The target is a MarR family DNA-binding transcriptional regulator from the Terrabacteria group: MDKAGTYVSVLMRQLNLFFGHELAEVEITASELMYLSQLYDRDGLTQEEMAAVITVDKAATTRTIQGMEKKGLVRREAHEENYRAKRVYLTDKAKNAAPRIRELQKKWVDFITQDMTQKEAEIFAAQLKKMAQRAKEINQ

The starting design is a 67-residue minibinder: GKLTPEEKEAALDFLAEEIAIAEGQTDKVERAEKQGKLTPEEAKAKFRPLFREIDFLEREYDEVDDQ

Computed backbone of the complex, before any changes:
């Protein structure tokens, strides 16, 4: 139990170092990448929808999206025009970064799973996703 | 006066939390309308004060952030 938590902490710190270093040239932080990755999968998510995947700290989501908007990475639709929850959309700047981000994500995953078969790596990713969801649930 | 860096961060956190709560309420209103629990007119009546609150909070956030 304690050793599993140690390794999760090590992975998180090394992930932040790797992406912090590699993304400096495109001016995207590791924290911002978590949100951009969701938008690359499905554009037009609300803040609530993105926070539900990443964190229980909704203030952190708001601050990250505000920062990304200032950097020109995302734009948000105006509320009053649609009478709907505000959607967040990728800009051309963020879309142009997607190939580089995909390549870096692949490099990271390939390196940390290099001793696994393809099937083992798929199982690991699925179980990690389940564990992340459970971790959020226990803090609800 | 001017906020210390620590006071600025605390204010931004507070405002971000308030924005997140209000944004979450807009998600709930939208969902309720889609489910037929609110008419379109009832949903608009709930959206209007939320949009005004969010606009106010975002202006306050930007003012603090720019200090």
């Amino acid at each position: 139990m304690d050793k599993a938590g140690t390794y999760v902490s090590v992975l998180m710190r090394q992930l932040n170092l790797f992406f912090g270093h590699e993304l400096a040239e495109v001016e995207i932080t590791a924290s911002e990448l978590m949100y951009l990755s969701q938008l690359y999968d499905r554009d037009g998510l609300t803040q609530e929808e993105m926070a539900a995947v990443i964190t229980v700290d909704k203030a952190a989501t708001t601050r990250t999206i505000q920062g990304m908007e200032k950097k020109g990475l995302v734009r948000r639709e105006a509320h009053e025009e649609n009478y709907r929850a505000k959607r967040v959309y990728l800009t051309d700047k963020a879309k142009n970064a997607a190939p580089r981000i995909r390549e870096l994500q692949k490099k990271w995953v390939d390196f940390i799973t290099q001793d696994m078969t393809q099937k083992e790596a798929e199982i690991f990713a699925a179980q990690l996703k389940k564990m992340a969801q459970r971790a959020k649930e226990i803090n609800q | 006066g001017k906020l210390t860096p620590e006071e600025k961060e605390a204010a931004l956190d507070f405002l971000a939390e308030e924005i997140a709560i209000a944004e979450g309420q807009t998600d709930k209103v939208e969902r309720a309308e889609k489910q037929g629990k609110l008419t379109p007119e009832e949903a608009k009546a709930k959206f209007r004060p939320l949009f005004r609150e969010i606009d106010f909070l975002e202006r306050e956030y930007d003012e603090v952030d720019d200090q």

The site on the target combines a helix running through Lys58, Ala59, Thr62, Arg63, Gln66 and Lys70, a patch from Thr46 to Glu49, Arg76 on a strand, and a loop from His79 to Arg87. The binder lays two helices across it. All structures and effects here come from computed predictions and their comparison, not from measurement.

## Mutant 1

What do L12I, T26Y, F47L and F51S do to the starting design?

Predicted affinity decreases sharply. In the parent (the best design so far), Leu12 and Thr26 on helix 1 touch target Arg63 and Ala85, while Phe47 and Phe51 on helix 2 rest against the target loop around Tyr83. The mutant cannot be placed reliably. Losing both rings may be responsible, but no substitution is tested alone.

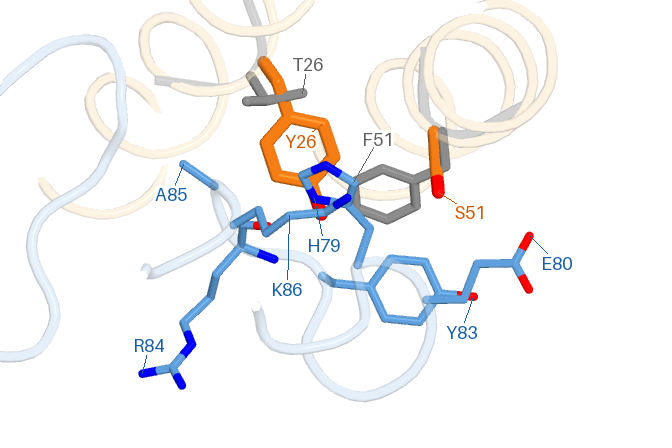
F51S and T26Y are overlaid on the parent's pose near target His79, Tyr83 and Ala85, with old side chains gray, new ones orange and target residues blue. The close-ups each come from a single predicted structure, whose polar contacts are dashed; the text follows the consensus of the predictions, so the two can differ.

## Mutant 2

How do F47M and Y61Q fare?

They are predicted to weaken binding. Met47 keeps the phenylalanine's contacts with target Tyr83 and Arg84. Gln61 hydrogen-bonds to target Gln66 but gives up the tyrosine's packing against Arg63 and Gln66, perhaps a poor exchange. Salt bridges to target Lys86 and Lys70 also disappear.

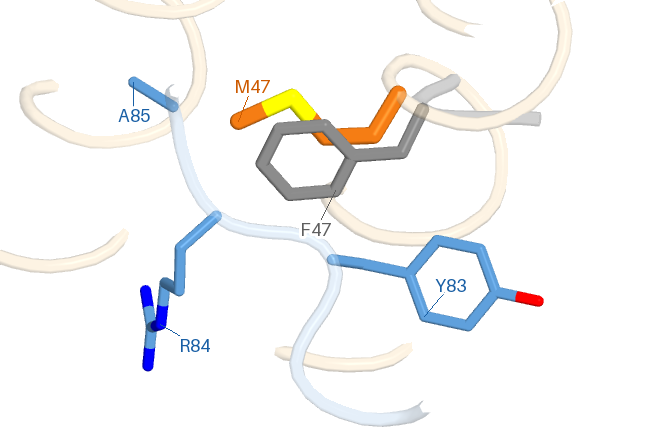
F47M is shown beside target Tyr83, Arg84 and Ala85.

## Mutant 3

What follows from E17L with F47Y?

The predicted effect is negative. The parent's Glu17 only grazes target Ala59, and its Phe47 lies against target Tyr83 and Arg84. Tyrosine adds just a hydroxyl, and with the mutant's placement uncertain, the contacts do not explain the loss.

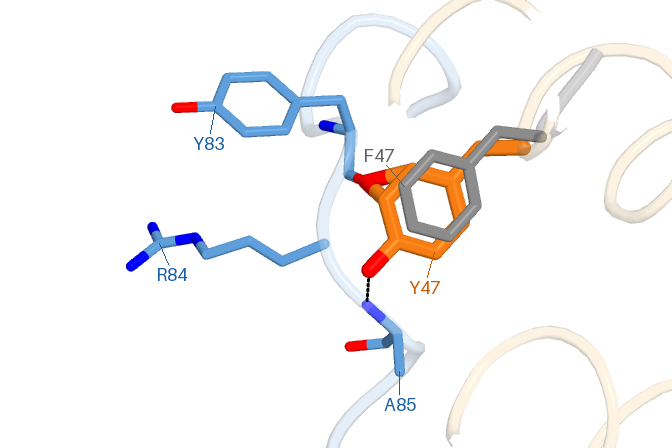
F47Y appears with target Tyr83, Arg84 and Ala85.

## Mutant 4

What happens when helix 1 takes E9Q and E30F?

This mutant is expected to be a much weaker binder, and it has no dependable bound model. The parent's Glu9 pairs with target Arg63, while Glu30 pairs with target Arg87 and hydrogen-bonds to the backbone of Ala85. Neither replacement can form a salt bridge, a plausible reason for the drop.

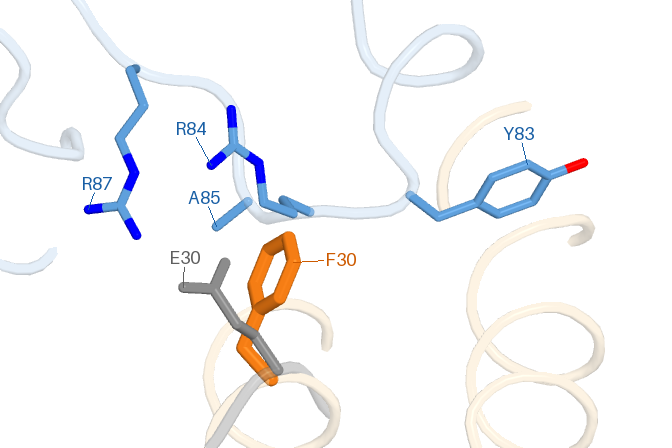
E30F is laid onto the parent's pose near target Arg84, Ala85 and Arg87.

## Mutant 5

How does the design respond to E9P, D27Y, K44H and R48Q?

The set is predicted to be very harmful. It replaces the binder's salt bridge from Glu9 to target Arg63, its hydrogen bond from Asp27 to target Thr46, and two side chains beside target Tyr83. Proline may also disrupt helix 1, though the new contacts are too uncertain to read.

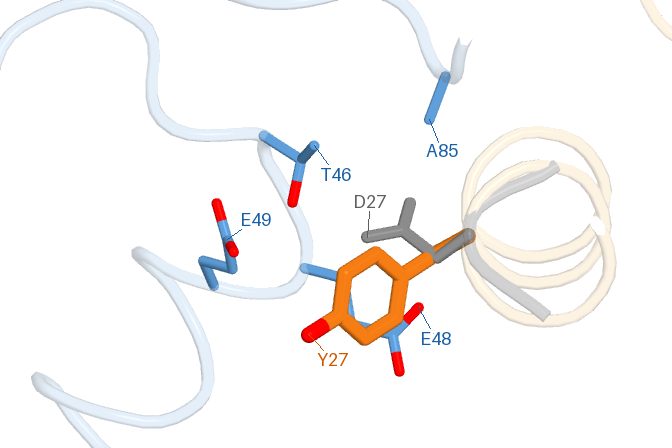
D27Y is drawn with target Thr46, Glu48 and Glu49.

## Mutant 6

What about E30Y with D65E?

Predicted affinity decreases greatly, and no clear binding arrangement emerges. D65E preserves the charge that pairs with target Lys70. Suspicion therefore falls more on Tyr30, which puts a neutral ring where the binder's carboxylate meets target Arg87.

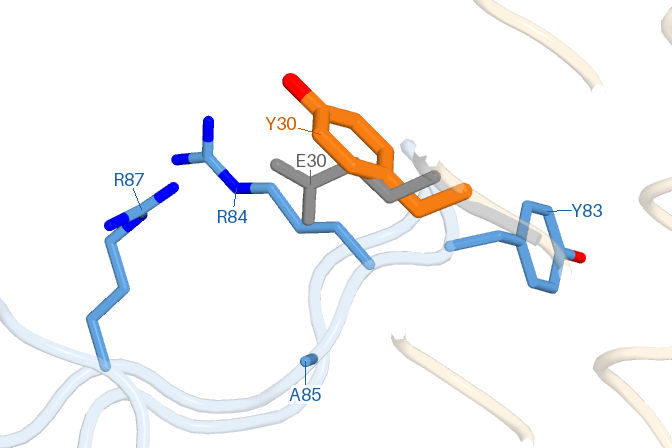
E30Y is shown near target Arg84, Ala85 and Arg87.

## Mutant 7

What comes of replacing two aspartates through D13N and D27F?

Predicted affinity increases, and this mutant becomes the parent. Asn13 holds target Arg63 by a hydrogen bond instead of a salt bridge. Phe27 loses the hydrogen bond to target Thr46 but spreads across Thr46, Glu48, Glu49 and Ala85. Covering more surface while removing a negative charge beside two glutamates could explain the gain, though the substitutions are not separated.

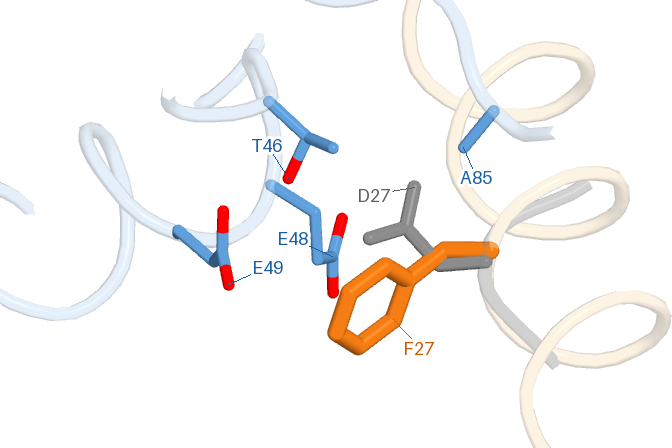
D27F is shown among target Thr46, Glu48, Glu49 and Ala85.

## Mutant 8

How does this parent take N13V, E23T, K44R and I54R?

The predicted effect is strongly negative, with no trustworthy pose. Valine cannot make Asn13's hydrogen bond to target Arg63, and Arg44 alters a neighbor of target Tyr83. Binder positions 23 and 54 both lie near target Lys86, so removing an acid and adding a base there may cause repulsion.

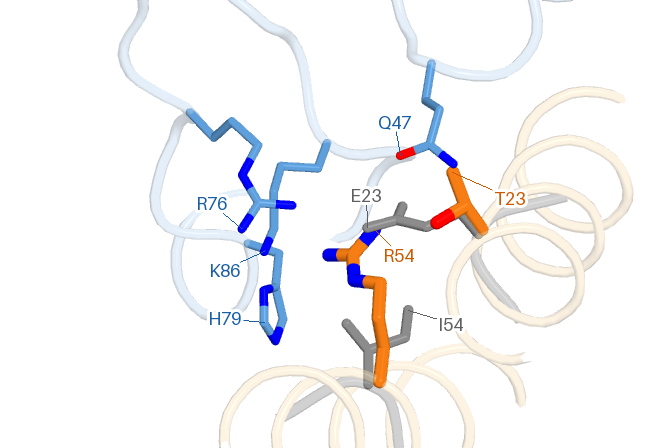
I54R and E23T are superimposed on the parent's pose near target Gln47, Arg76 and Lys86.

## Mutant 9

What is the effect of E23D, T26V, F51N and D66N?

Together they are predicted to weaken binding considerably. Asp23 hydrogen-bonds to target Gln47 and Val26 stays against target Ala85, but Asn66 reduces a salt bridge with target Lys70 to a hydrogen bond. Asn51 only skims the loop that Phe51 covers. The binder's Phe27 and Glu30 also lose contacts with target Ala85, suggesting a looser hold on that loop.

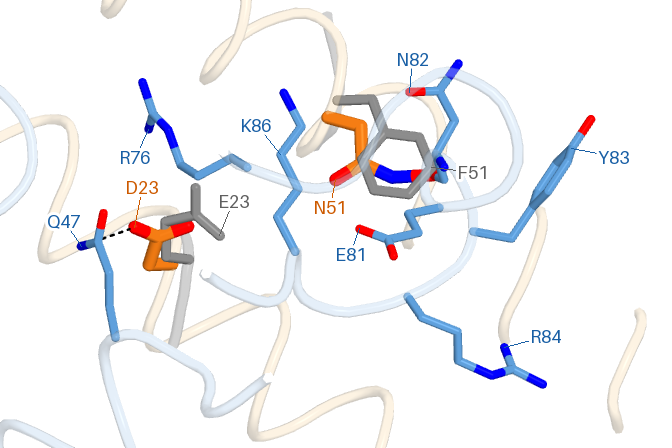
F51N and E23D appear with target Gln47, Asn82, Tyr83 and Arg84.

## Mutant 10

And if F51N comes with A22L, Q35A and E58L?

This combination is predicted to be helpful, and all four are carried forward. Asn51 now hydrogen-bonds to the target backbone at Asn82 and Arg84. Leu58 trades salt bridges with target Arg76 and Lys86 for packing against Gln66 and Arg76, while the binder's Glu23 and Asp55 take over those bridges. Leu22 and Ala35 make no lasting target contact. What Asn51 can do thus appears to depend on the accompanying residues.

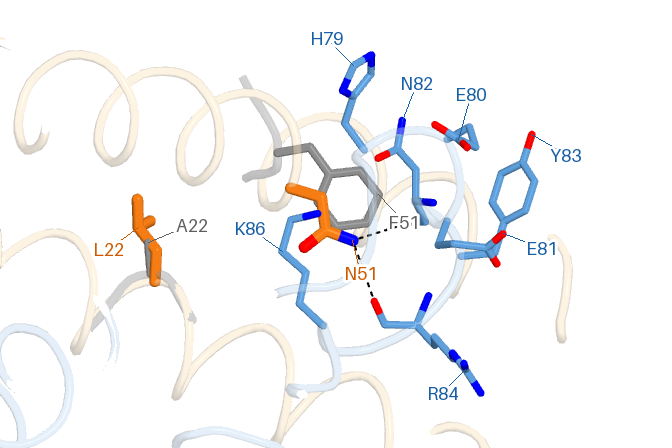
F51N and A22L are shown with the target loop, including Asn82, Arg84 and Lys86.

## Mutant 11

Where do E23H and L58V lead?

The result is expected to be a weaker binder. His23 hydrogen-bonds to target Gln47 but lacks the glutamate's salt bridge to Arg76. The shorter Val58 reaches target Gln66 but not Arg76. Leaving that arginine without two of its partners is a likely cost.

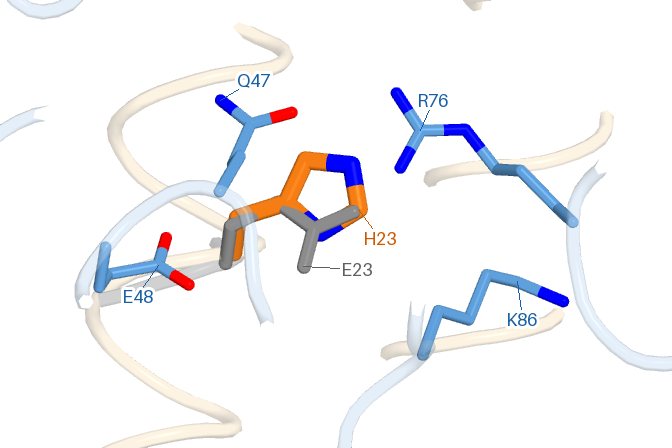
E23H is drawn beside target Gln47, Arg76 and Lys86.

## Mutant 12

What do A16E, F27V, E30D and D55T bring?

Predicted affinity decreases steeply, leaving the pose unresolved. Glu16 may crowd the spot where alanine fits against target Ala59, Thr62 and Arg63. Val27 offers less packing surface, Asp30 has a shorter reach toward target Arg87, and Thr55 lacks the charge to pair with target Lys86. Any of these could contribute.

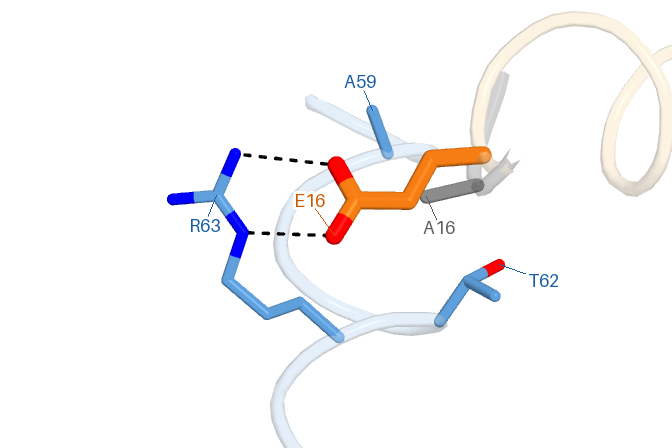
A16E is shown with target Ala59, Thr62 and Arg63.

## Mutant 13

What if helix 2 receives N51Y and L58E?

The pair is predicted to be highly harmful. Tyr51 still hydrogen-bonds to the target loop's backbone, and Glu58 regains its bridges to target Arg76 and Lys86. However, the binder's Glu23 and Asp55 lose theirs, and its Asp62 loses a hydrogen bond to target Gln66. Glu58 may simply compete with the other acids for the same partners.

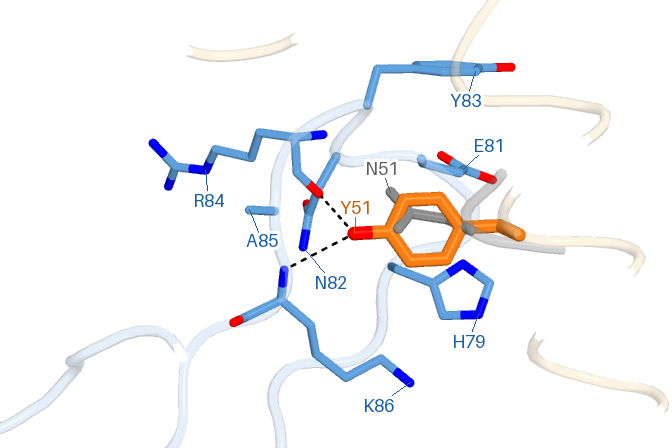
N51Y appears near target His79, Arg84 and Lys86.

## Mutant 14

How do F27K and R48S play out?

They are predicted to weaken binding markedly. Lys27 forms a salt bridge with target Glu49, but Ser48 loses the arginine's packing against target Tyr83, and binder Glu30 lets go of the target backbone at Ala85. The added charge pairing apparently cannot offset these losses and that of the ring.

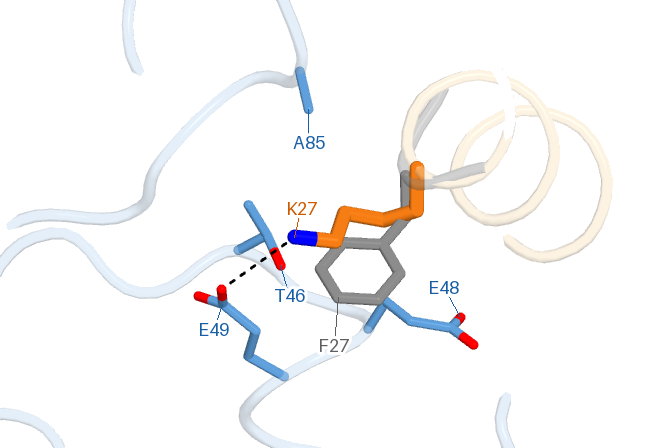
F27K is shown beside target Thr46, Glu48 and Glu49.

## Mutant 15

What results from E9D, E17M, E30H and D65Y?

The predicted effect is negative and large, and the mutant's position is uncertain. His30 and Tyr65 remove the acids paired with target Arg87 and Lys70, Asp9 shortens the one paired with target Arg63, and Met17 removes another near target Ala59. Poorer charge matching with this basic site is a reasonable guess.

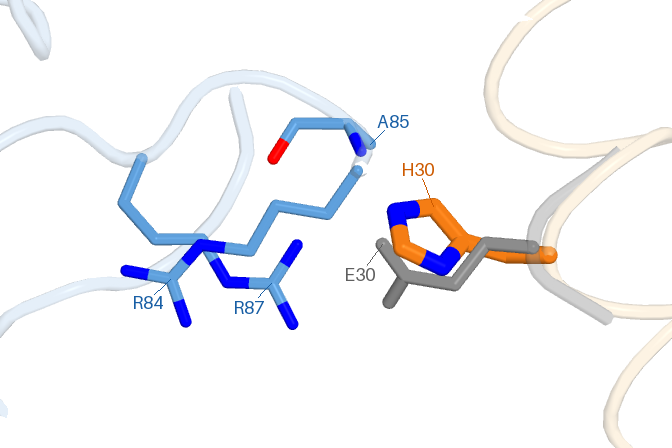
E30H is overlaid on the parent's pose near target Arg84, Ala85 and Arg87.

## Mutant 16

How do T26A and D62N compare with the parent?

They are predicted to strengthen binding, and both are kept in the new parent. Ala26 still touches target Ala85, and Asn62 retains the hydrogen bond to target Gln66, which needs no charge. The contacts do not explain the gain, although alanine's preference for helices might contribute.

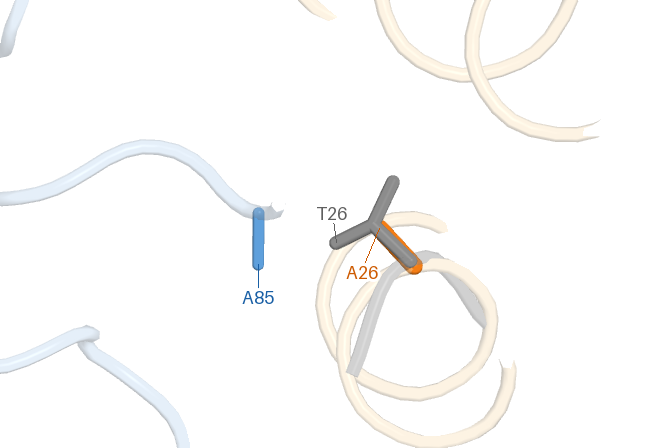
T26A is shown next to target Ala85.

## Mutant 17

What do N13D and A16Y do?

Predicted affinity decreases substantially. Asp13 restores a salt bridge to target Arg63, and Tyr16 touches target Ala59, Thr62 and Arg63, just as alanine does. Binder Tyr61, however, loses its contact with that arginine, suggesting that the bulky new ring crowds this part of the interface.

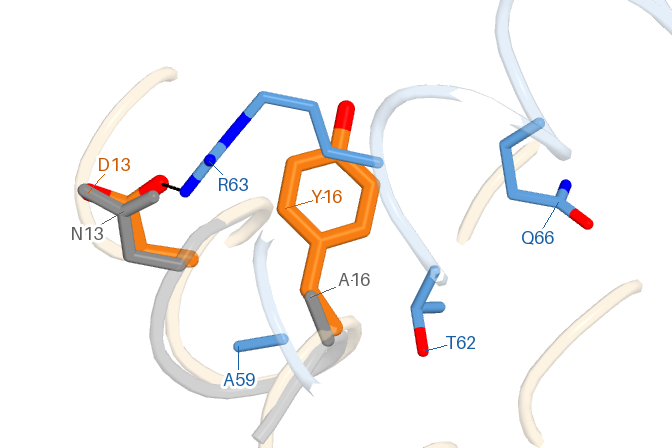
A16Y and N13D appear with target Ala59, Thr62, Arg63 and Gln66.

## Mutant 18

How does L58F work with Y61A?

The mutant is expected to be a weaker binder. Phe58 extends its packing to target Thr62, but Ala61 no longer reaches target Arg63. Binder Glu23 also loses its bridge to target Arg76, which pairs with binder Asp55 instead. The added ring seems not to make up for the one removed.

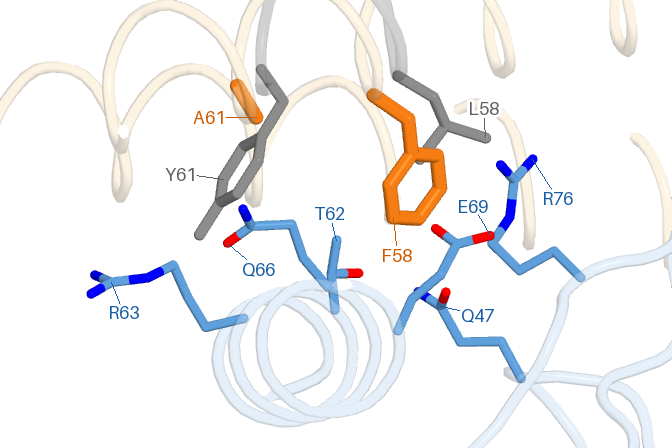
L58F and Y61A are drawn with target Thr62, Arg63, Gln66 and Arg76.

## What this target wants

The best design overall is mutant 16, which carries D13N, A22L, T26A, D27F, Q35A, F51N, E58L and D62N and is expected to be a much stronger binder than the starting design: GKLTPEEKEAALNFLAEEIAILEGQAFKVERAEKAGKLTPEEAKAKFRPLNREIDFLLREYNEVDDQ

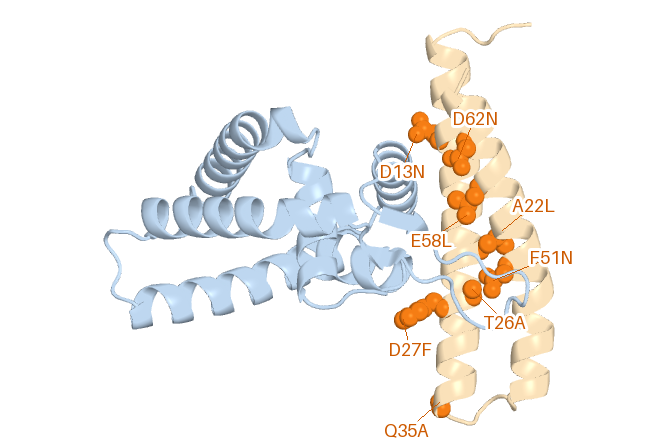
The final complex shows the target in pale blue and the binder in pale orange, with side chains that differ from the start as orange spheres.

The predictions favor binder acids that meet the target's basic residues: Glu23 with Arg76, Glu30 with Arg87, Asp55 with Lys86, and Asp65 and Asp66 with Lys70. Glu30 also holds the target backbone, and every mutant replacing it has much lower predicted affinity.

For packing, they favor Phe27 over the target's Thr46 to Glu49 patch, Phe47 against target Tyr83 and Arg84, Leu58 against target Gln66 and Arg76, and Tyr61 against target Arg63 and Gln66. Small alanines suit binder positions 16 and 26. Asparagines at 13, 51 and 62 supply hydrogen bonds to target Arg63, the loop backbone and Gln66, respectively.

The predictions argue against bulk at binder position 16, replacing Glu23 or Glu30, returning an acid to 58, and removing the rings at 27, 47 or 61. Because every mutant combines substitutions, these preferences are inferred from groups, and a residue such as Asn51 can behave differently in different company.